Side chain by side chain: a minibinder for a NUDIX hydrolase

The starting design was a 65-residue helical minibinder, modelled with its first and third helices against a NUDIX hydrolase from Desulfobotulus.

Target sequence: MTEKTAYPIPAVGAVVFHENKVLLVKRGKAPAAGYWAIPGGKMRLGEGYGEAAEREIFEETGIRIRAGEVVWVMDLVEKDDQGRIIWHYLIVDVLGHYLEGEPRAGDDAREAAWISEEELENLCVSPDTLKMLAEVFGFGISV

Starting design: NEKLSLVTLLIIAYLAAKELKARGPTEEDIEAFKEAVTKLFSENGAKPSRIERVLKVQEKRLRRR

Structure prediction before any mutation:
Amino acid sequence: MTEKTAYPIPAVGAVVFHENKVLLVKRGKAPAAGYWAIPGGKMRLGEGYGEAAEREIFEETGIRIRAGEVVWVMDLVEKDDQGRIIWHYLIVDVLGHYLEGEPRAGDDAREAAWISEEELENLCVSPDTLKMLAEVFGFGISV
Amino acid sequence: NEKLSLVTLLIIAYLAAKELKARGPTEEDIEAFKEAVTKLFSENGAKPSRIERVLKVQEKRLRRR
């Protein structure tokens, strides 16, 4: 259920590389439903953003990481057709250092995977994710 | 003996640029950075086109106000 927010909601994501690929998930819900993006989610009360990143990546993908430094910060703001703000997420993306695990299969088989630079061209990847990977690391084939 | 992976190289270049940016790099510092990244990437088998792209990305970072 989508809900309008009165305040920005803090969220985290992690850029996780392993064997020349990046960890992406296919989002099943808004925002960006149907798009591949770096994994992440809302912070919990009392969590540091690194802890939140480690928890969310494991919950969504089964991959264990150690959260590193912040590599990107963005505001994700969505408005309705009258210009009113539906969502405002403040998203902190960290570099996540791979420790262990494989992306889950089953119901999530098509929803979490290691994605190569070449595969990015063949997937519907969030423009925000593509921009961040390119501008921070130069990861990806196109600009 | 074993070459560094492309992703490892990308991460190293990013971290080095970020550290240099924090110190307020001079033109000489930027040129030294570009030479060091070129050498590191070449030694690990990166193609010239990859090196050029990474340098462009990280030089843009170094030159932001």

All structures and changes in binding described here were computed, and none was measured.

On the binder's first helix, Leu6 and Val7 made backbone hydrogen bonds to the target's Asn20. Val7, Leu10, Ile11 and Tyr14 covered a hydrophobic surface formed by the target's Phe17, Val71, Val136, Phe137 and Phe139, while Tyr14, Leu15 and Lys18 met its Glu69. The binder's third helix made mostly polar contacts, with Arg50, Arg53, Gln58 and Arg61 hydrogen bonding to backbone near the target's C-terminus. Each variant was one substitution in the incumbent, the best design up to that point.

K18E gave a worse predicted binder. On the first helix, Lys18 had formed a salt bridge with the target's Glu69 and a hydrogen bond to the backbone of its Val70. Glutamate lost both and put a negative charge beside Glu69, probably repelling it. The binder's Arg53 also lost its salt bridge to the target's Glu117, and Arg61 its hydrogen bonds. The starting design remained the incumbent.

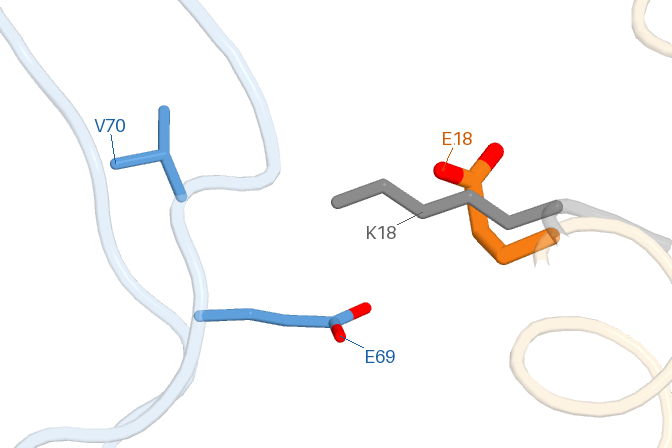
K18E beside the target's Glu69 and Val70, with the old side chain in gray, the new one in orange and target residues in blue. Only one of the repeated predictions is pictured each time, with dashes for its possible hydrogen bonds; the discussion ignores those that don't recur across predictions.

With V7P installed, the binder was predicted to be far inferior. Val7 had rested against the target's Phe17 and Asn20, but the variant could not be placed reliably on the target. Proline has no backbone NH to donate and restricts the shape of the chain, so it plausibly disrupted the hydrogen bonding between the start of the first helix and Asn20. Valine stayed.

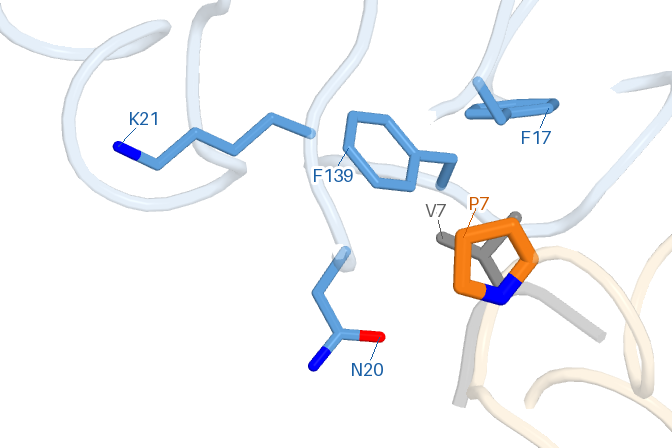
V7P with the target's Phe17, Asn20, Lys21 and Phe139.

R61Y was unfavorable for modelled binding and was dropped. From the third helix, Arg61 had hydrogen bonded to the backbone of the target's Glu135 and Val136, whereas tyrosine found no lasting contact. A long, flexible arginine could presumably reach carbonyls that a rigid ring could not. A new contact between the binder's Tyr14 and the target's Glu69 did not make up the difference.

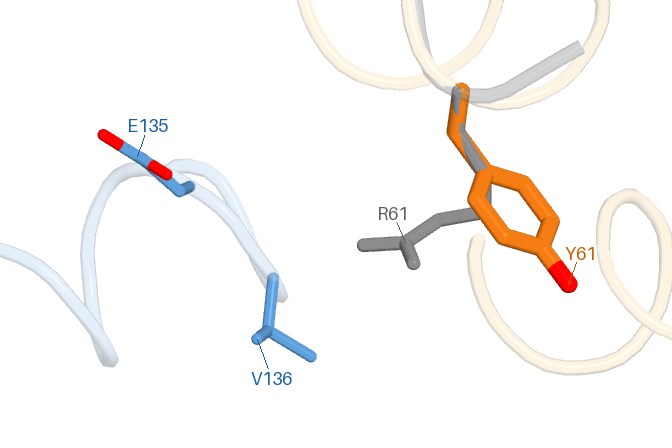
R61Y with the target's Glu135 and Val136.

Q58L made a far worse binder in the prediction. Gln58, on the third helix, had hydrogen bonded to the backbone of the target's Val136. Leucine is similar in size but its side chain cannot make that bond, which may explain why no convincing binding arrangement emerged. Glutamine was kept.

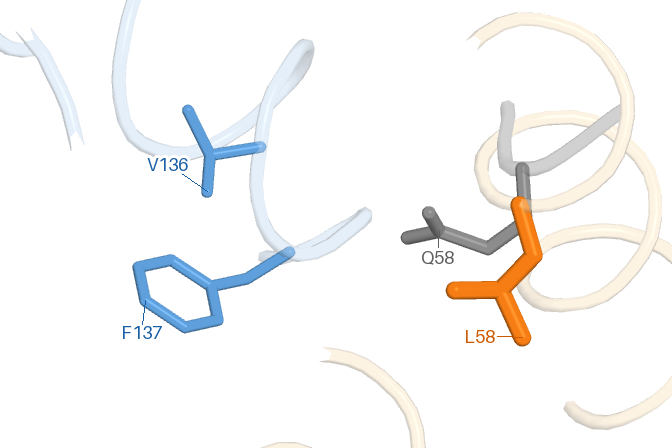
Q58L with the target's Val136 and Phe137.

With R50M in place, computed binding was far poorer. The binder's Arg50 had tied the third helix to the target through a salt bridge with Glu117 and a hydrogen bond to the backbone of Gly138. Methionine offers length without charge or a hydrogen bond donor. The variant's position on the target was uncertain, suggesting that those polar contacts had served as an anchor, and the incumbent stood.

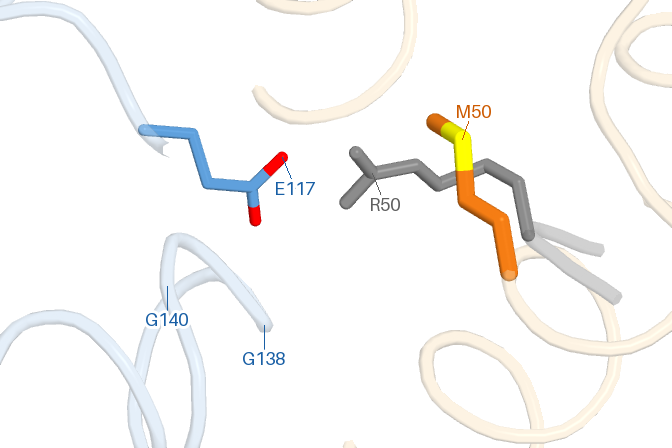
R50M with the target's Glu117, Gly138 and Gly140.

Y14F was favorable for predicted binding and became the incumbent. Removing the hydroxyl cost a hydrogen bond to the target's Glu69, but the ring stayed against its Val71, Val136 and Phe137. This largely nonpolar site seemed to prefer a purely hydrophobic ring, perhaps because the hydroxyl's bond did not repay the cost of leaving water. Elsewhere, the binder's Ile11 gained contact with the target's Leu95, and the binder's Arg53 lost its salt bridge.

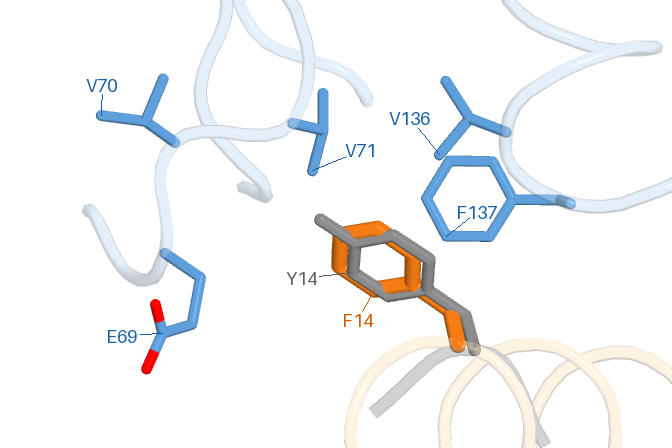
Y14F with the target's Glu69, Val71, Val136 and Phe137.

F14H produced a far worse modelled binder. Where Phe14 had nestled against the target's Val71, Val136 and Phe137, the histidine variant yielded no trustworthy complex to inspect. Its smaller, more polar ring was probably a poor match for those greasy side chains. Phenylalanine stayed.

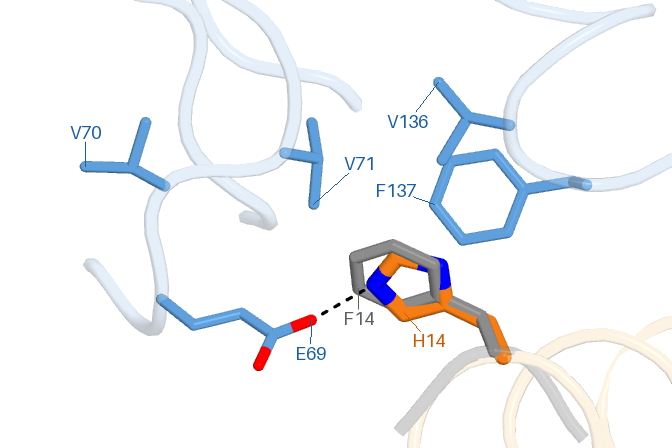
F14H with the target's Glu69, Val71, Val136 and Phe137.

With V7T installed, the binder was predicted to be far superior. Threonine has nearly the same branched shape as valine, and it preserved the contacts with the target's Phe17 and Asn20, including the backbone hydrogen bond. It also added a hydrogen bond to Asn20's own backbone and touched the target's Phe139. The gain likely came from giving that loop a polar partner without sacrificing fit. Although the binder's Arg61 lost its bond to the target's Glu135, the design carrying Y14F and V7T became the incumbent.

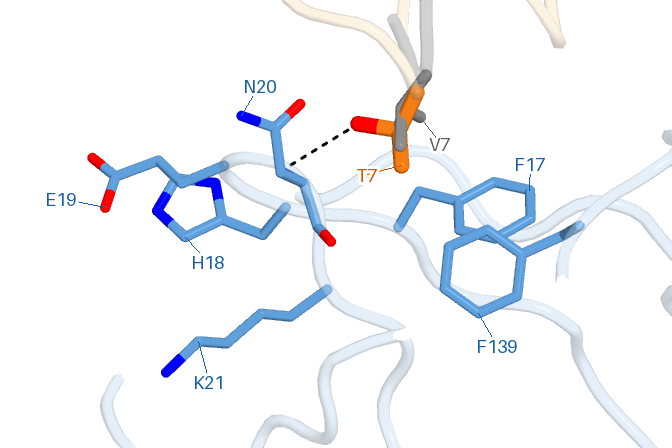
V7T with the target's Phe17, Asn20 and Phe139 among the surrounding residues.

R50K had essentially no effect on computed binding, so arginine stayed. Lysine kept the salt bridge to the target's Glu117 and the bond to its Gly138 backbone, and added one to its Gly140 backbone. Meanwhile, the backbone of the binder's Thr7 lost its bond to the target's Asn20. Taken with R50M, this suggested that position 50 needed a positively charged hydrogen bond donor, and that either would serve.

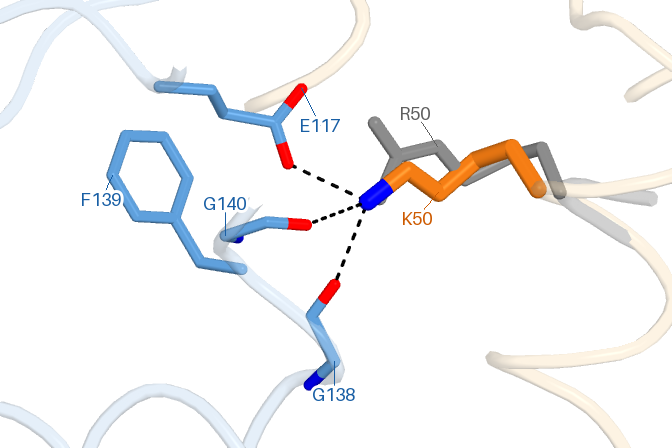
R50K with the target's Glu117, Gly138, Phe139 and Gly140.

D29E brought no real change in predicted binding and was not kept. The binder's Asp29 sat on the second helix with no persistent target contact. Glutamate, with the same charge on a slightly longer arm, made none either.

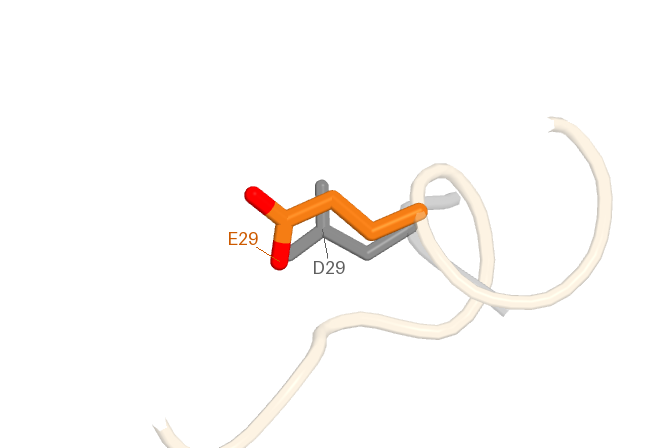
D29E, with no target residue near enough to be drawn.

With N1S in place, the modelled binder was about equivalent. Neither asparagine nor serine engaged the target steadily from the binder's N-terminal loop, so the interface presumably had little to respond to. The incumbent was unchanged.

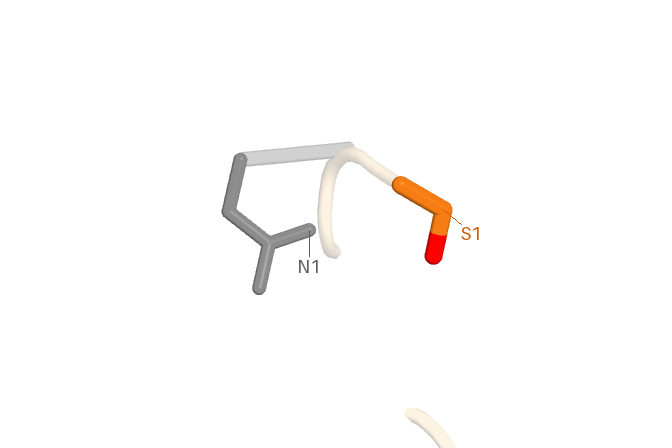
N1S, with the old binder overlaid on the new pose and no target residue within drawing range.

E19K was neutral for predicted binding and was left behind. The binder's Glu19 lay on the first helix right after Lys18, yet neither it nor its replacement held a contact with the target. The contrast with K18E suggested that a charge reversal mattered where the side chain actually met a charged partner.

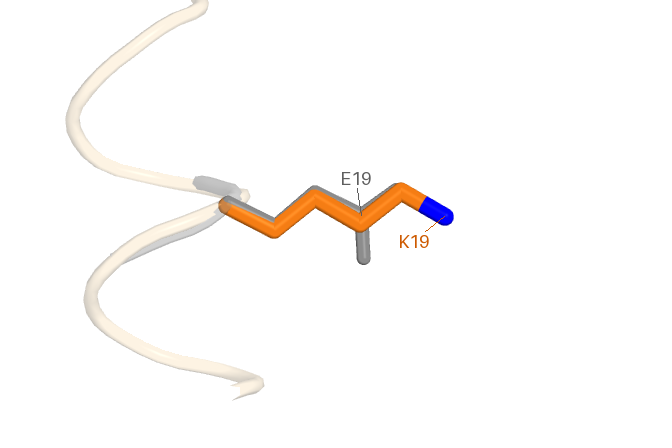
E19K on the binder, with no target residue close enough to show.

S5N left computed binding about where it was. Ser5, in the loop leading into the binder's first helix, had only grazed the target's Asn20. The larger asparagine made fuller contact, but the extra touch brought no evident benefit, and serine stayed.

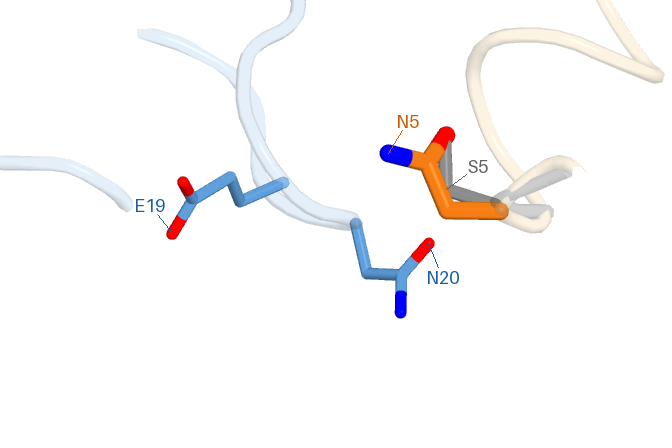
S5N with the target's Glu19 and Asn20.

With R61M installed, the binder was predicted to be roughly equivalent. Methionine gave up arginine's hydrogen bond to the backbone of the target's Val136 and formed nothing stable in its place. In this incumbent Arg61 had already let go of the target's Glu135, so there may have been less to lose. Arginine was retained.

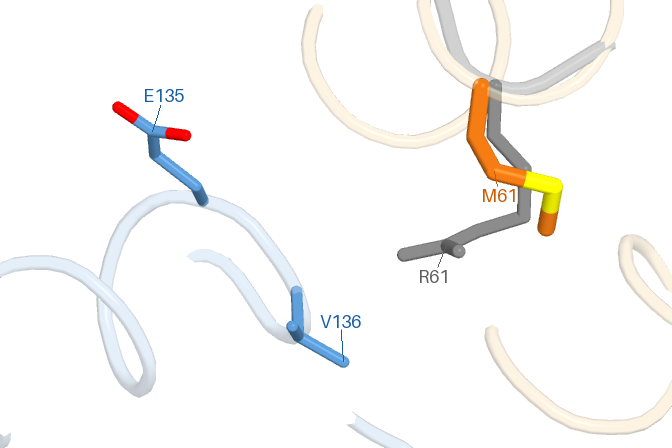
R61M with the target's Glu135 and Val136.

F14H, now made alongside Thr7, was strongly unfavorable for modelled binding and was rejected. This time the contacts could be read: histidine touched the target's Val71, Val136 and Phe137, as phenylalanine had, and hydrogen bonded to its Glu69. The binder's Arg61 lost its bond to Val136. Tyrosine and histidine had thus both bonded to Glu69 and both trailed phenylalanine, implying that hydrophobic character counted for more here than that bond.

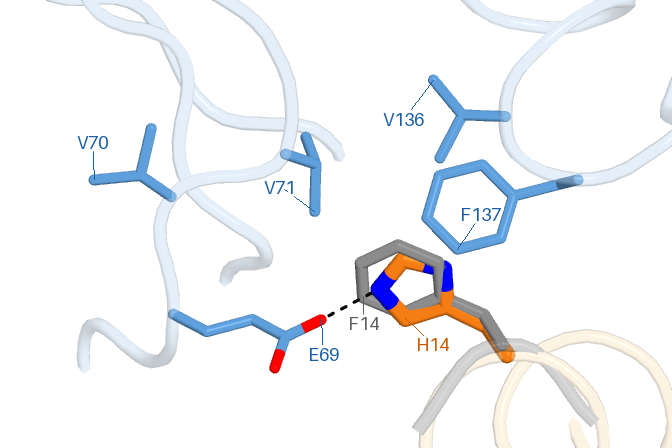
F14H in the Thr7 design, with the target's Glu69, Val71, Val136 and Phe137.

R61Y, repeated on this incumbent, made no appreciable change in predicted binding and was not adopted. Tyrosine again found no steady partner, dropping the bond to the target's Val136. The same substitution had hurt the starting design, so the improved first helix may have made position 61 less important. The salt bridge from the binder's Lys18 to the target's Glu69 also disappeared, hinting that K18E had suffered from more than the loss of that bridge.

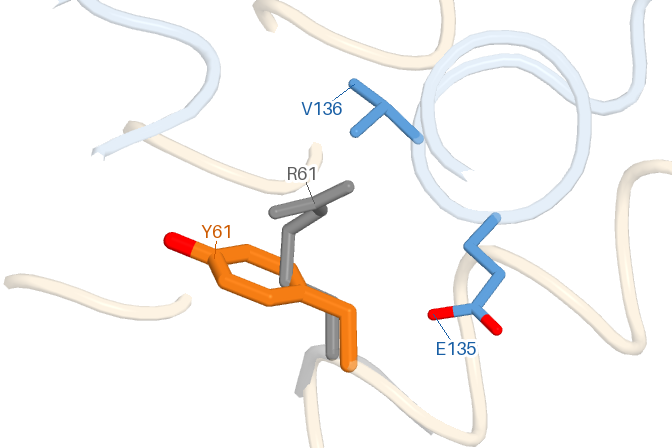
R61Y in the Thr7 and Phe14 design, with the target's Glu135 and Val136.

With I11V in place, the computed result was an equivalent binder. Valine is a carbon smaller than isoleucine but still reached the target's Phe17 and Leu95 from the first helix. Either branched hydrophobic residue seemed adequate, and isoleucine stayed.

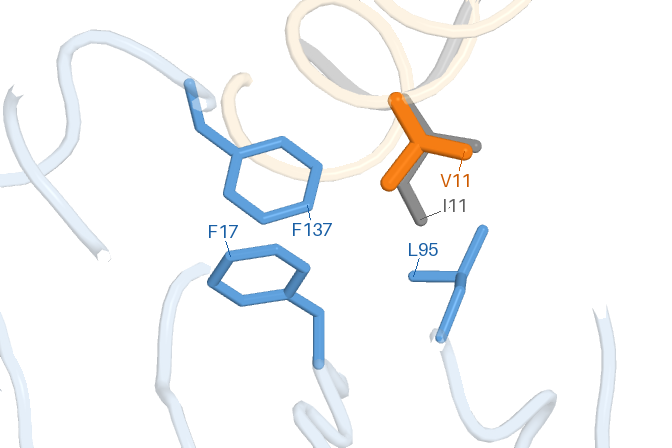
I11V with the target's Phe17, Leu95 and Phe137.

L6I had no clear effect on predicted binding and was not carried forward. At the start of the first helix, isoleucine kept leucine's backbone hydrogen bond to the target's Asn20 and also leaned against that residue. The binder's Thr7 lost its backbone bond to Asn20, however, and its Lys18 no longer lay snugly against the target's Glu69, so gains and losses may have cancelled.

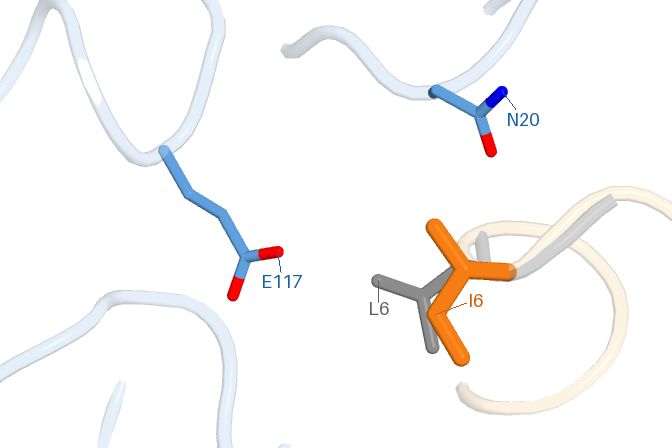
L6I with the target's Asn20 and Glu117.

The best design overall carried V7T and Y14F. It was predicted to bind far better than the start, and its interface was modelled with confidence.

Final design: NEKLSLTTLLIIAFLAAKELKARGPTEEDIEAFKEAVTKLFSENGAKPSRIERVLKVQEKRLRRR

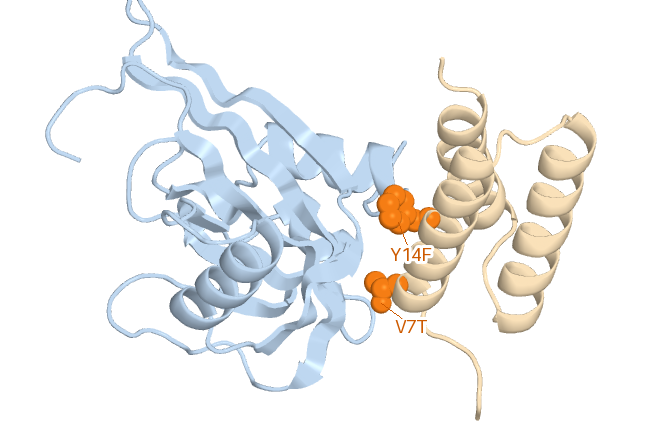
The whole final complex, with the target in pale blue, the binder in pale orange and the binder's Thr7 and Phe14 as orange spheres.

For this target, the predictions favored a hydrophobic face on the binder's first helix, flanked by well-placed polar groups. Position 14 did best with phenylalanine against the target's Val71, Val136 and Phe137. The binder's Leu10 covered the target's Phe137 and Phe139, and isoleucine or valine at position 11 covered its Phe17 and Leu95. Position 7 did best with threonine, which combined a compact fit with a hydrogen bond to the target's Asn20 backbone. Lysine suited position 18, beside the target's Glu69. On the third helix, the predictions favored arginine or lysine at 50 for the target's Glu117, and glutamine at 58 for its Val136 backbone. Arginine at 61 mattered in the starting design but was replaceable in the improved one.

The choices to avoid in the binder, by the same predictions, were proline at 7, a polar ring at 14 (histidine above all), a negative charge at 18, and nonpolar replacements for the hydrogen bond donors at 50 and 58.